# Shaping a minibinder against an alkyl hydroperoxide reductase

The target, Persicobacter alkyl hydroperoxide reductase or possibly one domain of it: MESLSISLESITSIVKDHKLLLLLFYNNDCLGCTGRAIPFAHQLNQEFPELKVVGVHSNFGKRAAHNEQELLSIFRTAQAPFELFIDVDHQLYDALNCEGTPHWALFDVRGEQLLSVFGSQGNAQNRLLYFLEEYFQDV

The starting binder, 71 residues long: NPPPADENDPFVFQIDSLDEVTAWVEFMAEYMELSDELLRMLGEILRLFEAGDWRAFYAKQREFGRLFQRQ

This is the structural model for those sequences.
Amino acid sequence: MESLSISLESITSIVKDHKLLLLLFYNNDCLGCTGRAIPFAHQLNQEFPELKVVGVHSNFGKRAAHNEQELLSIFRTAQAPFELFIDVDHQLYDALNCEGTPHWALFDVRGEQLLSVFGSQGNAQNRLLYFLEEYFQDV
Amino acid sequence: NPPPADENDPFVFQIDSLDEVTAWVEFMAEYMELSDELLRMLGEILRLFEAGDWRAFYAKQREFGRLFQRQ
């Protein structure tokens, strides 16, 4: 069984053959996450082939996922739209200074953070989309 | 085109085109664990957007969000 854990040291290996890595920090009990952010992340994953999208379940006490079964419990066929990780004791969330869930963190192949955006409202998601559109604009 | 969504309402969000609402409805129906009632509401949300009934569209979104949160 492969580890579902994620750390800052994991970022460059996760981005692998893509140009950017998008982390969506979320929680299964967060309405803005499951009802808005996850659908939007799926759309970004489909729209930008050179973008790697992953979800990072931020564990907060009783609001935790401890294994793959719990992580996938919100999905009808236990199939996630993209790769998911567990942030044990919200360690990566804290390291990246996330402001709550959902939170978006974007990285390049060197592990440098390019963008950090809190929220699921239109201004947050539009800011992310605008950045990606400009980044992937060919010349 | 729908009027601006109430930014203070946690159960509604701005959707500016039929393509956007269709993509959202299709994702929710395909991936998320939803009751039969919630699935029917997704169809109603799409029909209300198509009809341009913006008051009912936002009201149905709100109803969906409240029920989705409790499931």
């Amino acid at each position: 069984m492969e580890s579902l854990s994620i750390s800052l040291e994991s970022i460059t290996s996760i981005v692998k053959d893509h140009k950017l890595l998008l982390l969506l920090f979320y929680n299964n009990d967060c309405l803005g996450c499951t009802g808005r952010a996850i659908p939007f992340a799926h759309q970004l994953n489909q729209e930008f082939p050179e973008l790697k999208v992953v979800g990072v379940h931020s564990n907060f006490g009783k609001r935790a996922a401890h294994n793959e079964q719990e992580l996938l419990s919100i999905f009808r066929t236990a199939q996630a739209p993209f790769e998911l990780f567990i942030d044990v004791d919200h360690q990566l969330y804290d390291a990246l200074n996330c402001e709550g869930t959902p939170h978006w963190a974007l990285f390049d192949v060197r592990g440098e953070q390019l963008l950090s955006v809190f929220g699921s409202q239109g201004n947050a998601q539009n800011r992310l989309l605008y950045f990606l559109e400009e980044y992937f604009q060919d010349v | 085109n729908p009027p601006p969504a109430d930014e203070n309402d946690p159960f509604v969000f701005q959707i500016d085109s039929l393509d956007e609402v269709t993509a959202w409805v299709e994702f929710m129906a395909e991936y998320m664990e939803l009751s039969d009632e919630l699935l029917r509401m997704l169809g109603e949300i799409l029909r209300l957007f198509e009809a341009g009934d913006w008051r009912a569209f936002y009201a149905k979104q709100r109803e969906f969000g409240r029920l989705f949160q409790r499931q």

The target site includes a helical stretch from Leu31 to Gln43, loop residues between Ile74 and Pro81, and a loop from Ser120 to Gly122. The binder faces it with its opening loop, first helix, following loop and third helix. All structures and outcomes here are model predictions rather than laboratory measurements. Each round mutates the parent sequence, meaning the best binder so far.

## The first helix and opening loop

What happens when Pro10 goes to Leu and Phe27 to Arg? The variant scores far below the parent sequence and has no reliable pose. Phe27, on the first helix, normally rests against target Ile38, Pro39, His42 and Pro81. A charge probably suits this largely nonpolar patch poorly, though losing the loop's rigid proline could also matter.

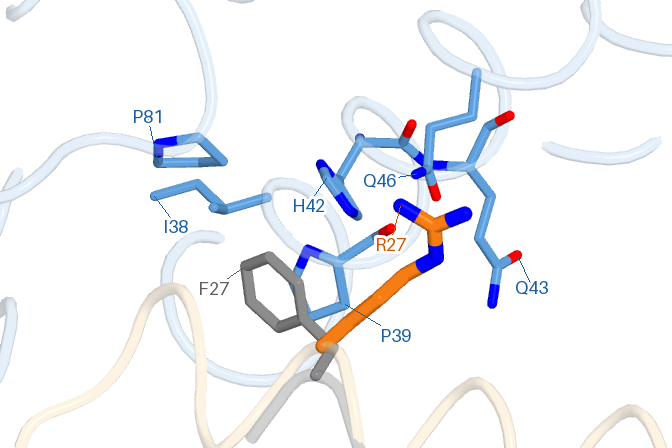
Phe27 to Arg, overlaid on the earlier pose near target Ile38, Pro39, His42 and Pro81, with the old side chain gray, the new one orange and target residues blue. Throughout, dashed lines are the polar contacts of just the one model drawn; only those that persist from model to model count as bonds in the text.

How does the binder take Val12 to Glu with Met28 to His? Its score falls far below the parent's. Glu12 keeps the backbone hydrogen bond to target Arg36, and His28 meets target Pro39, which methionine only grazed. These contacts do not explain the drop.

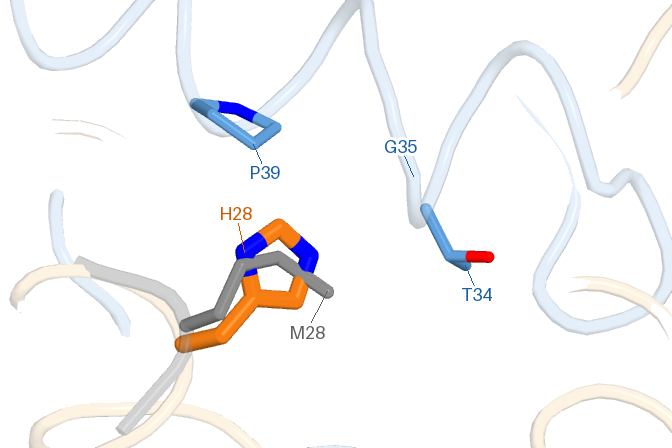
Met28 to His beside target Thr34, Gly35 and Pro39.

What about Trp24 to Asn and Ala29 to Asp, both on the first helix? This pair lands far below the parent. Asn24 preserves tryptophan's hydrogen bond to the backbone of target Gly35 but no longer covers target Pro39, while Asp29 gains a backbone bond to target Arg76. Polar contacts apparently cannot replace the ring.

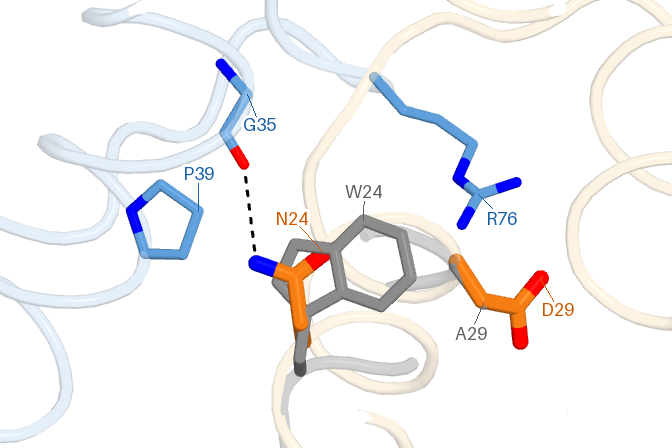
Trp24 to Asn and Ala29 to Asp with target Gly35, Pro39 and Arg76.

## The helices around target Leu31 and Gly35

What comes of Met41 to Leu and Phe68 to Tyr? The result scores above the parent sequence and replaces it. On the third helix, Tyr68 still leans on target Leu31, adds contact with Gly35 and hydrogen bonds to Thr34, a natural partner for its hydroxyl. Binder Phe13 also reaches target Ser120 and Gln121. Position 41, on the second helix, has no lasting target contact either way, but could contribute through the fold.

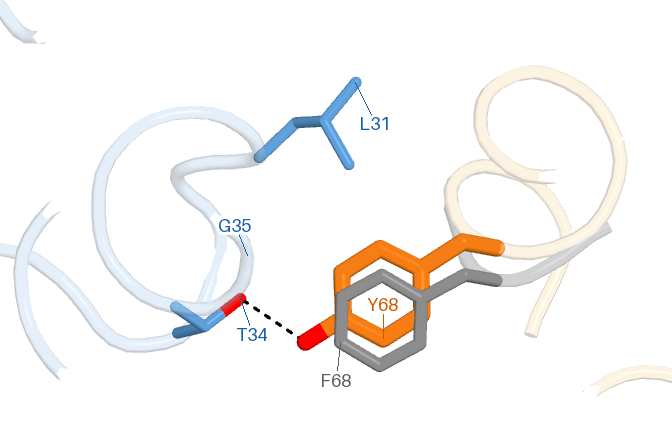
Phe68 to Tyr beside target Leu31, Thr34 and Gly35.

How do Phe27 to Leu and Met28 to Phe fare? They score far below the parent, and the model cannot place the binder with confidence. Leucine may be too small for the patch around target Pro39, or a ring at 28 may crowd target Gly35, where methionine now sits.

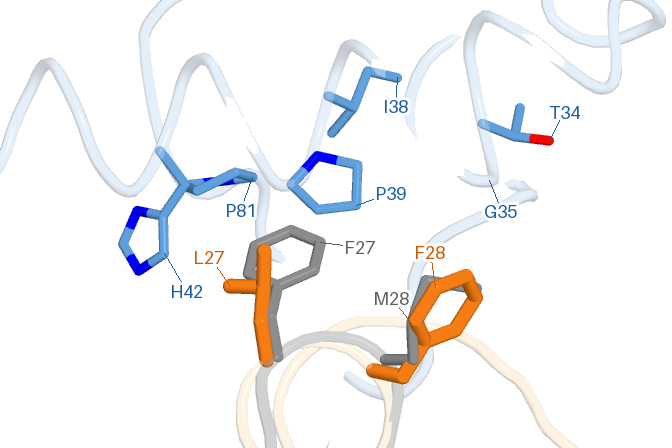
Phe27 to Leu and Met28 to Phe near target Gly35, Ile38, Pro39, His42 and Pro81.

And Trp24 to Tyr with Tyr68 to Phe? The score comes in below the parent's. Tyr24 retains the Gly35 bond and Pro39 contact on the target but loses touch with Arg36. Phe68, lacking a hydroxyl, gives up the bond to target Thr34. Either loss could be responsible.

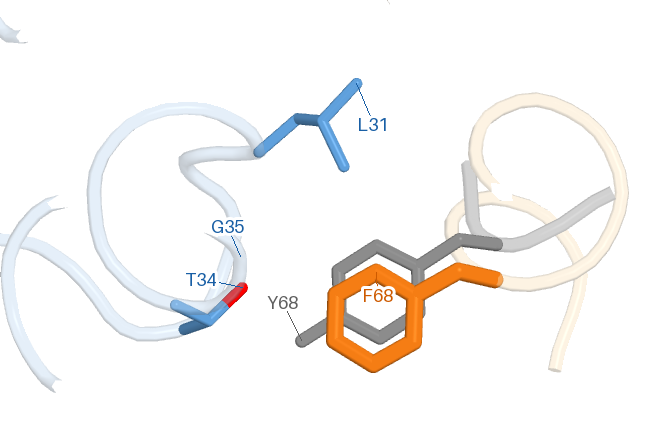
Tyr68 to Phe beside target Leu31, Thr34 and Gly35.

What does Gly65 to Asn do alone? It scores far above the parent sequence and is carried forward. Glycine hardly reached target Leu31 from the third helix, whereas asparagine lies against it. The opening loop also gains backbone bonds from Asp9 and Val12 to target Gln121, while some contacts with target Arg36 and Ile74 disappear. Filling the space by Leu31 plausibly reseats the binder.

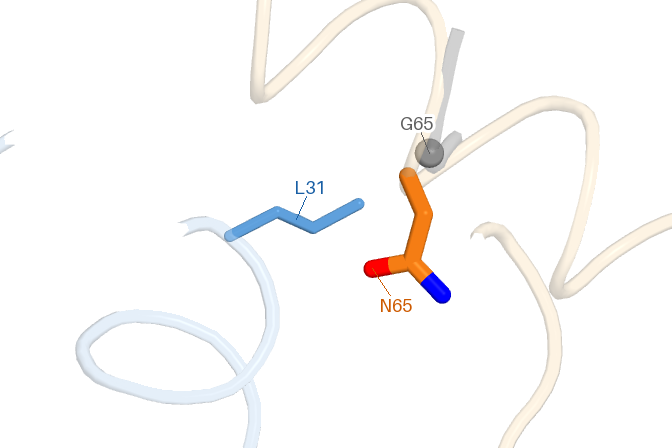
Gly65 to Asn next to target Leu31.

## The loops on either side of the first helix

Where do Val12 to Ala and Tyr31 to Phe leave the design? It scores below the parent. Ala12 loses valine's backbone bond to target Gln121. Phe31, ending the first helix, still touches target His42 and Pro81 but cannot hydrogen bond to the histidine. Both changes remove a polar link, so the cause is unresolved.

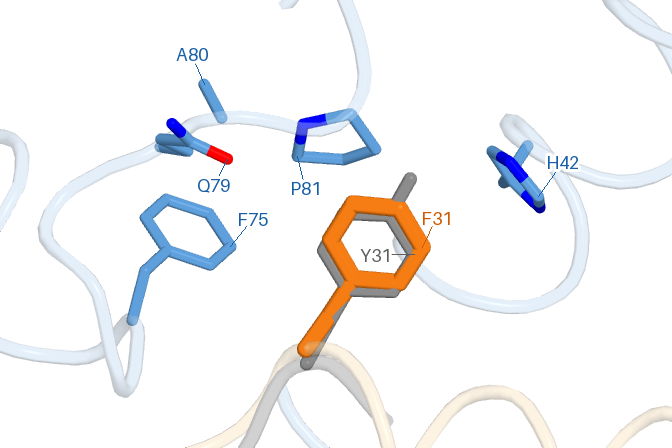
Tyr31 to Phe among target His42, Phe75, Gln79, Ala80 and Pro81.

What follows from Ile15 to Met and Glu33 to Pro? This variant scores above the parent sequence, and both mutations stay. As before, position 15 lies against target Arg36 and position 33 against target Arg76. The contacts offer no explanation, though proline may stiffen its loop in a useful shape.

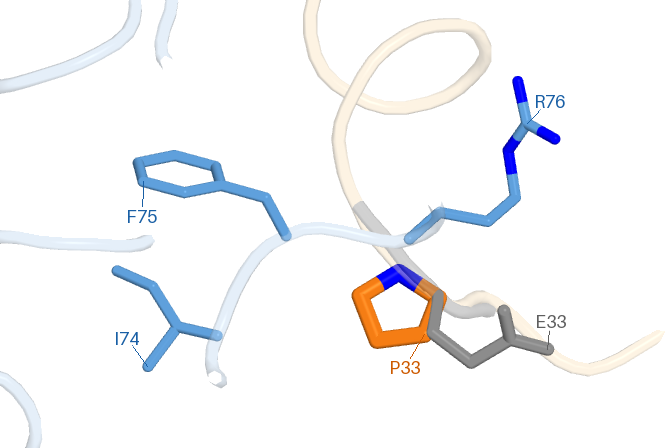
Glu33 to Pro beside target Ile74, Phe75 and Arg76.

How about Pro10 to Glu and Gln14 to Asp? Together they score far below the parent. Neither new residue holds a contact, Gln14's backbone bond to target Arg36 is gone, and binder Phe13 leaves target Ser120 and Gln121. Two more negative charges may distort an already acidic loop.

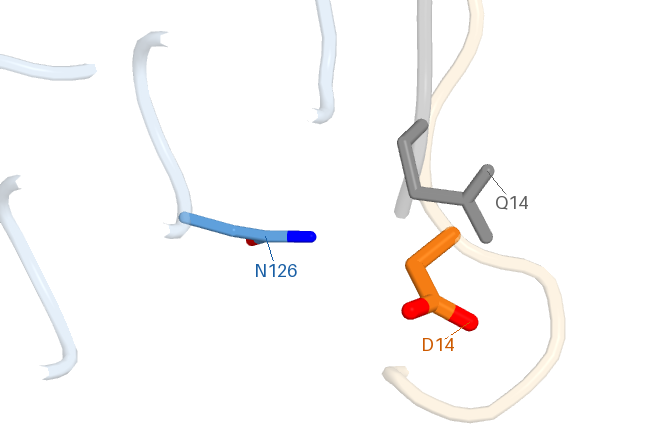
Gln14 to Asp near target Asn126, with the old binder overlaid on the new pose.

## The first helix and its neighbors

What is the effect of Trp24 to Ser with Glu30 to Trp? The design drops far below the parent in score. Little Ser24 loses the bond to target Gly35 and only brushes Pro39, the likelier cause. Trp30 merely keeps a backbone bond to target Arg76, which needs no particular side chain.

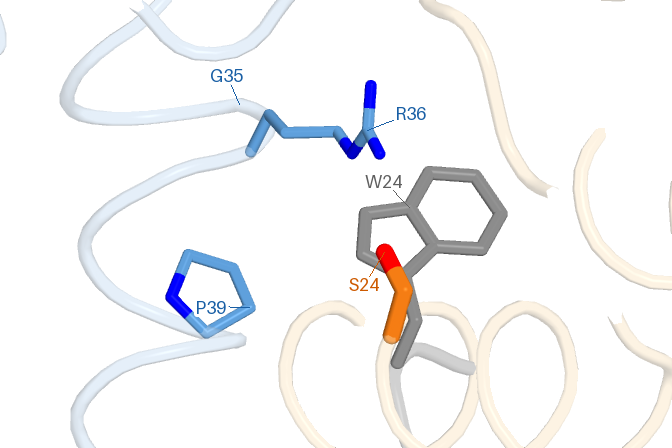
Trp24 to Ser near target Gly35, Arg36 and Pro39.

What if Gln14 goes to Thr and Phe27 to Ser? The outcome is a score far below the parent's. Ser27 hydrogen bonds to target His42 and touches Pro39, but cannot reach Ile38 or Pro81. Thr14 loses the backbone bond to target Arg36. New contacts from binder Met28 and Tyr31 apparently fail to compensate.

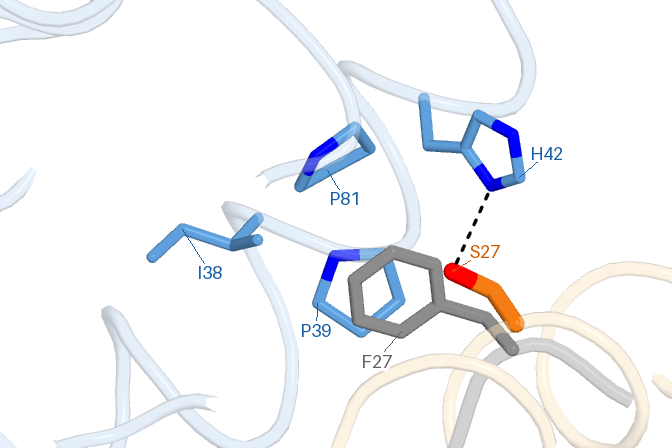
Phe27 to Ser facing target Ile38, Pro39, His42 and Pro81.

How does Ala23 to Thr with Gln69 to Tyr turn out? It scores below the parent. Position 23 still meets target Gln43, and position 69, on the third helix, still meets target Leu31. The added bulk finds no new partners, and the reason for the decline is unclear.

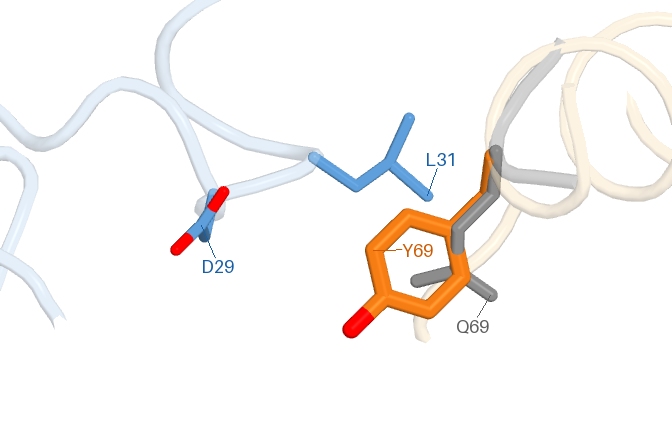
Gln69 to Tyr beside target Asp29 and Leu31.

## The opening loop and the helical face

What does Glu7 to Tyr change? It scores about level with the parent sequence, which is kept. Glutamate rested on target Gly122, while tyrosine only skims Gln121 and Gly122, suggesting that this outlying contact matters little.

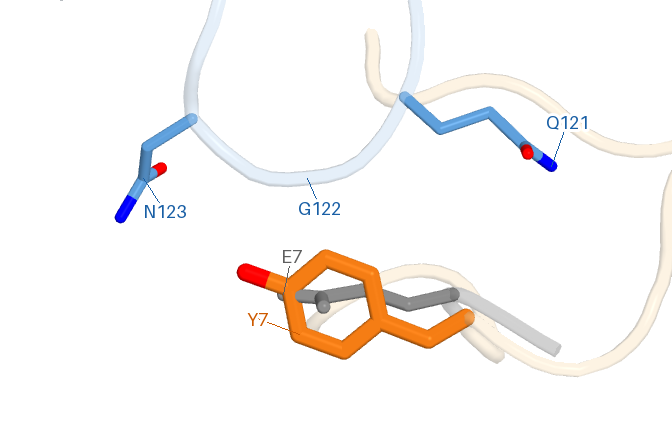
Glu7 to Tyr near target Gln121, Gly122 and Asn123.

And Phe13 to His with Pro33 to Ser? These put the score below the parent's. Phe13 spans target Gly32, Arg36, Ser120 and Gln121, but the smaller, more polar histidine keeps only Arg36. Ser33 makes hydrogen bonds to the backbone of target Ile74 and Arg76, though it may loosen its loop.

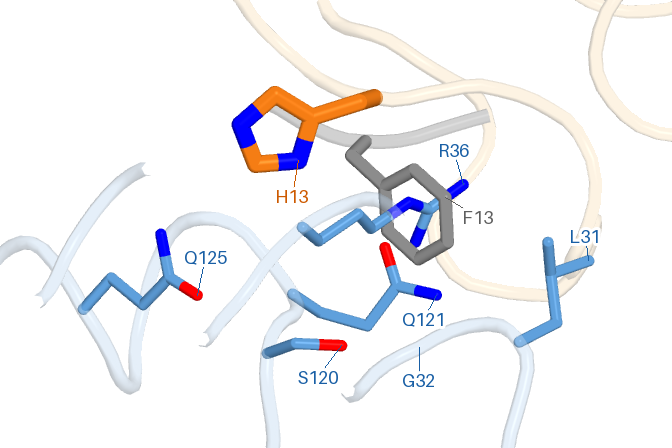
Phe13 to His among target Gly32, Arg36, Ser120 and Gln121.

What results from Asn65 to Gly and Tyr68 to Phe? The double reversal scores far below the parent. Gly65 all but leaves target Leu31, Phe68 loses the bond to target Thr34, and binder Val12 releases target Gln121. This fits the gain from Asn65 alone, without isolating the hydroxyl's share.

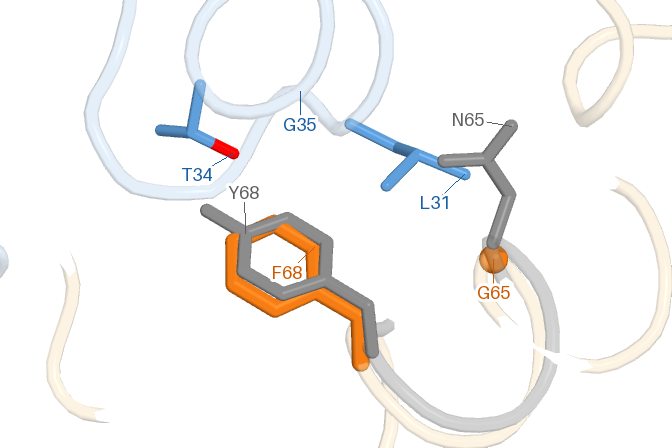
Asn65 to Gly and Tyr68 to Phe beside target Leu31, Thr34 and Gly35.

How do Gln14 to Thr and Glu20 to Leu perform? The binder scores far below the parent, and its pose moves. Uncharged leucine cannot keep the salt bridge from Glu20, on the first helix, to target Arg36. Thr14 loses its link to that arginine too, and the loop's bonds to target Gln121 vanish. Arg36 looks like an anchor for this region.

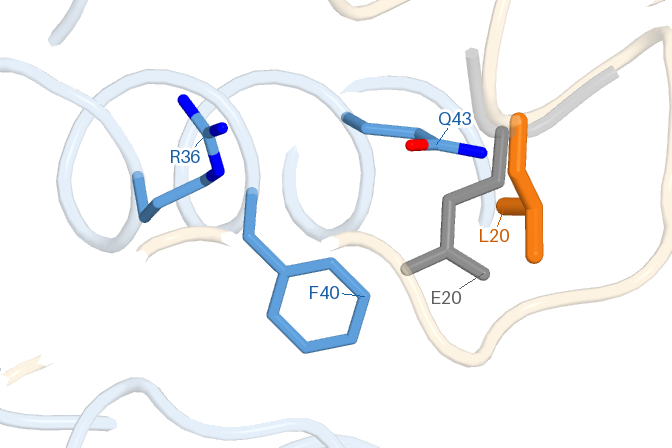
Glu20 to Leu near target Arg36, Phe40 and Gln43.

What about Asp6 to Tyr and Phe13 to Trp? Their score is below the parent's. Trp13 adds target Leu31 and Gly35 but drops Ser120, and binder Asn65 loses its hold on Leu31, perhaps displaced by the bigger ring. Tyr6 makes no stable contact, where aspartate just reached target Gln121.

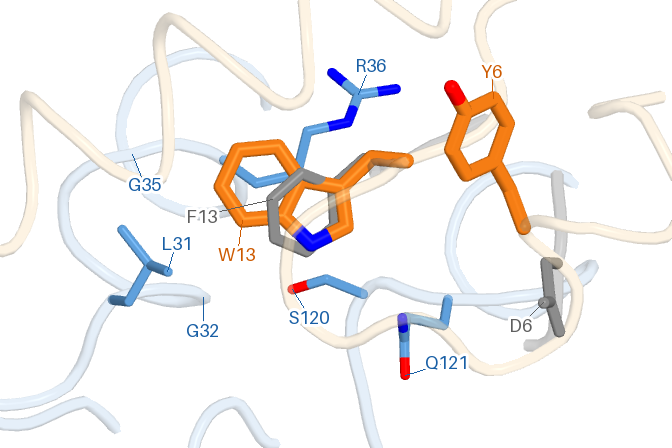
Phe13 to Trp and Asp6 to Tyr, shown with target Leu31, Gly32, Gly35, Arg36, Ser120 and Gln121.

What happens with Trp24 to His and Phe27 to His? The variant scores far below the parent and finds no dependable pose. Histidine is aromatic, but probably too small and polar to replace both rings over target Pro39.

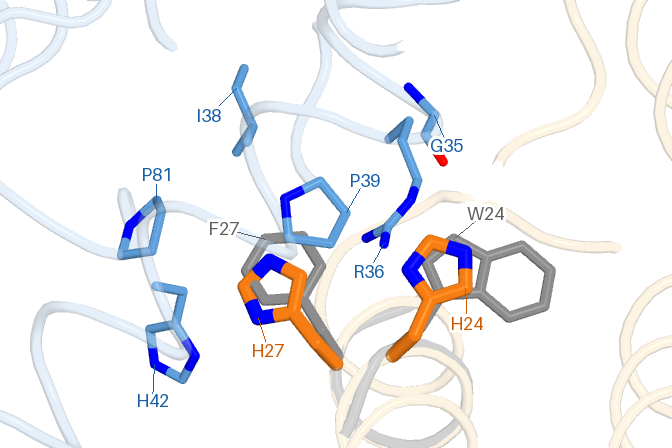
Trp24 to His and Phe27 to His, overlaid on the earlier pose near target Gly35, Ile38, Pro39, His42 and Pro81.

## The whole interface

The best design carries Ile15 to Met, Glu33 to Pro, Met41 to Leu, Gly65 to Asn and Phe68 to Tyr. It scores far above the start, with a confidently predicted interface.

Its sequence: NPPPADENDPFVFQMDSLDEVTAWVEFMAEYMPLSDELLRLLGEILRLFEAGDWRAFYAKQREFNRLYQRQ

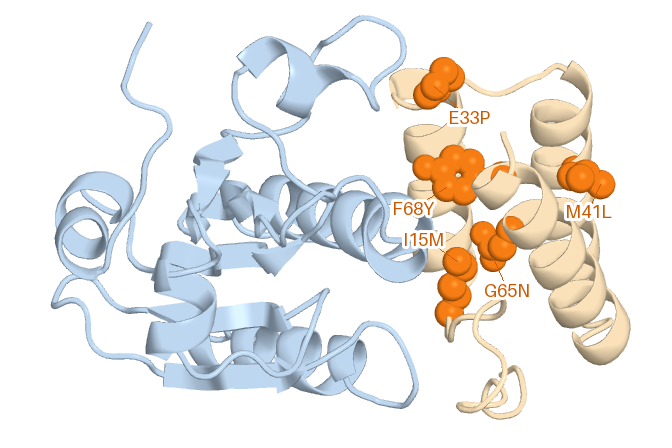
The final complex, with the target pale blue, the binder pale orange and side chains that differ from the start as orange spheres.

What does this target want from a binder? The predictions favor large aromatics over target Pro39: Trp24, which also bonds to the target's Gly35 backbone, and Phe27, which spans its Ile38, His42 and Pro81. Every variant replacing either scores lower, though each carries a second mutation. Around target Leu31 and Thr34, they favor Asn65, the only gain traced to one mutation, and Tyr68, which combines a ring with a hydroxyl.

Near target Arg36, the favored residues are acidic Glu20, Gln14 and Phe13, whose ring seems the right size, with the loop's backbone bonding to target Gln121. Binder Tyr31, Met32 and Pro33 cover the target's Ile74 to Pro81 region. The predictions argue against small or strongly polar residues at 24 and 27, glycine at 65, extra acidic residues in the opening loop, and giving up broad nonpolar contact for a lone hydrogen bond.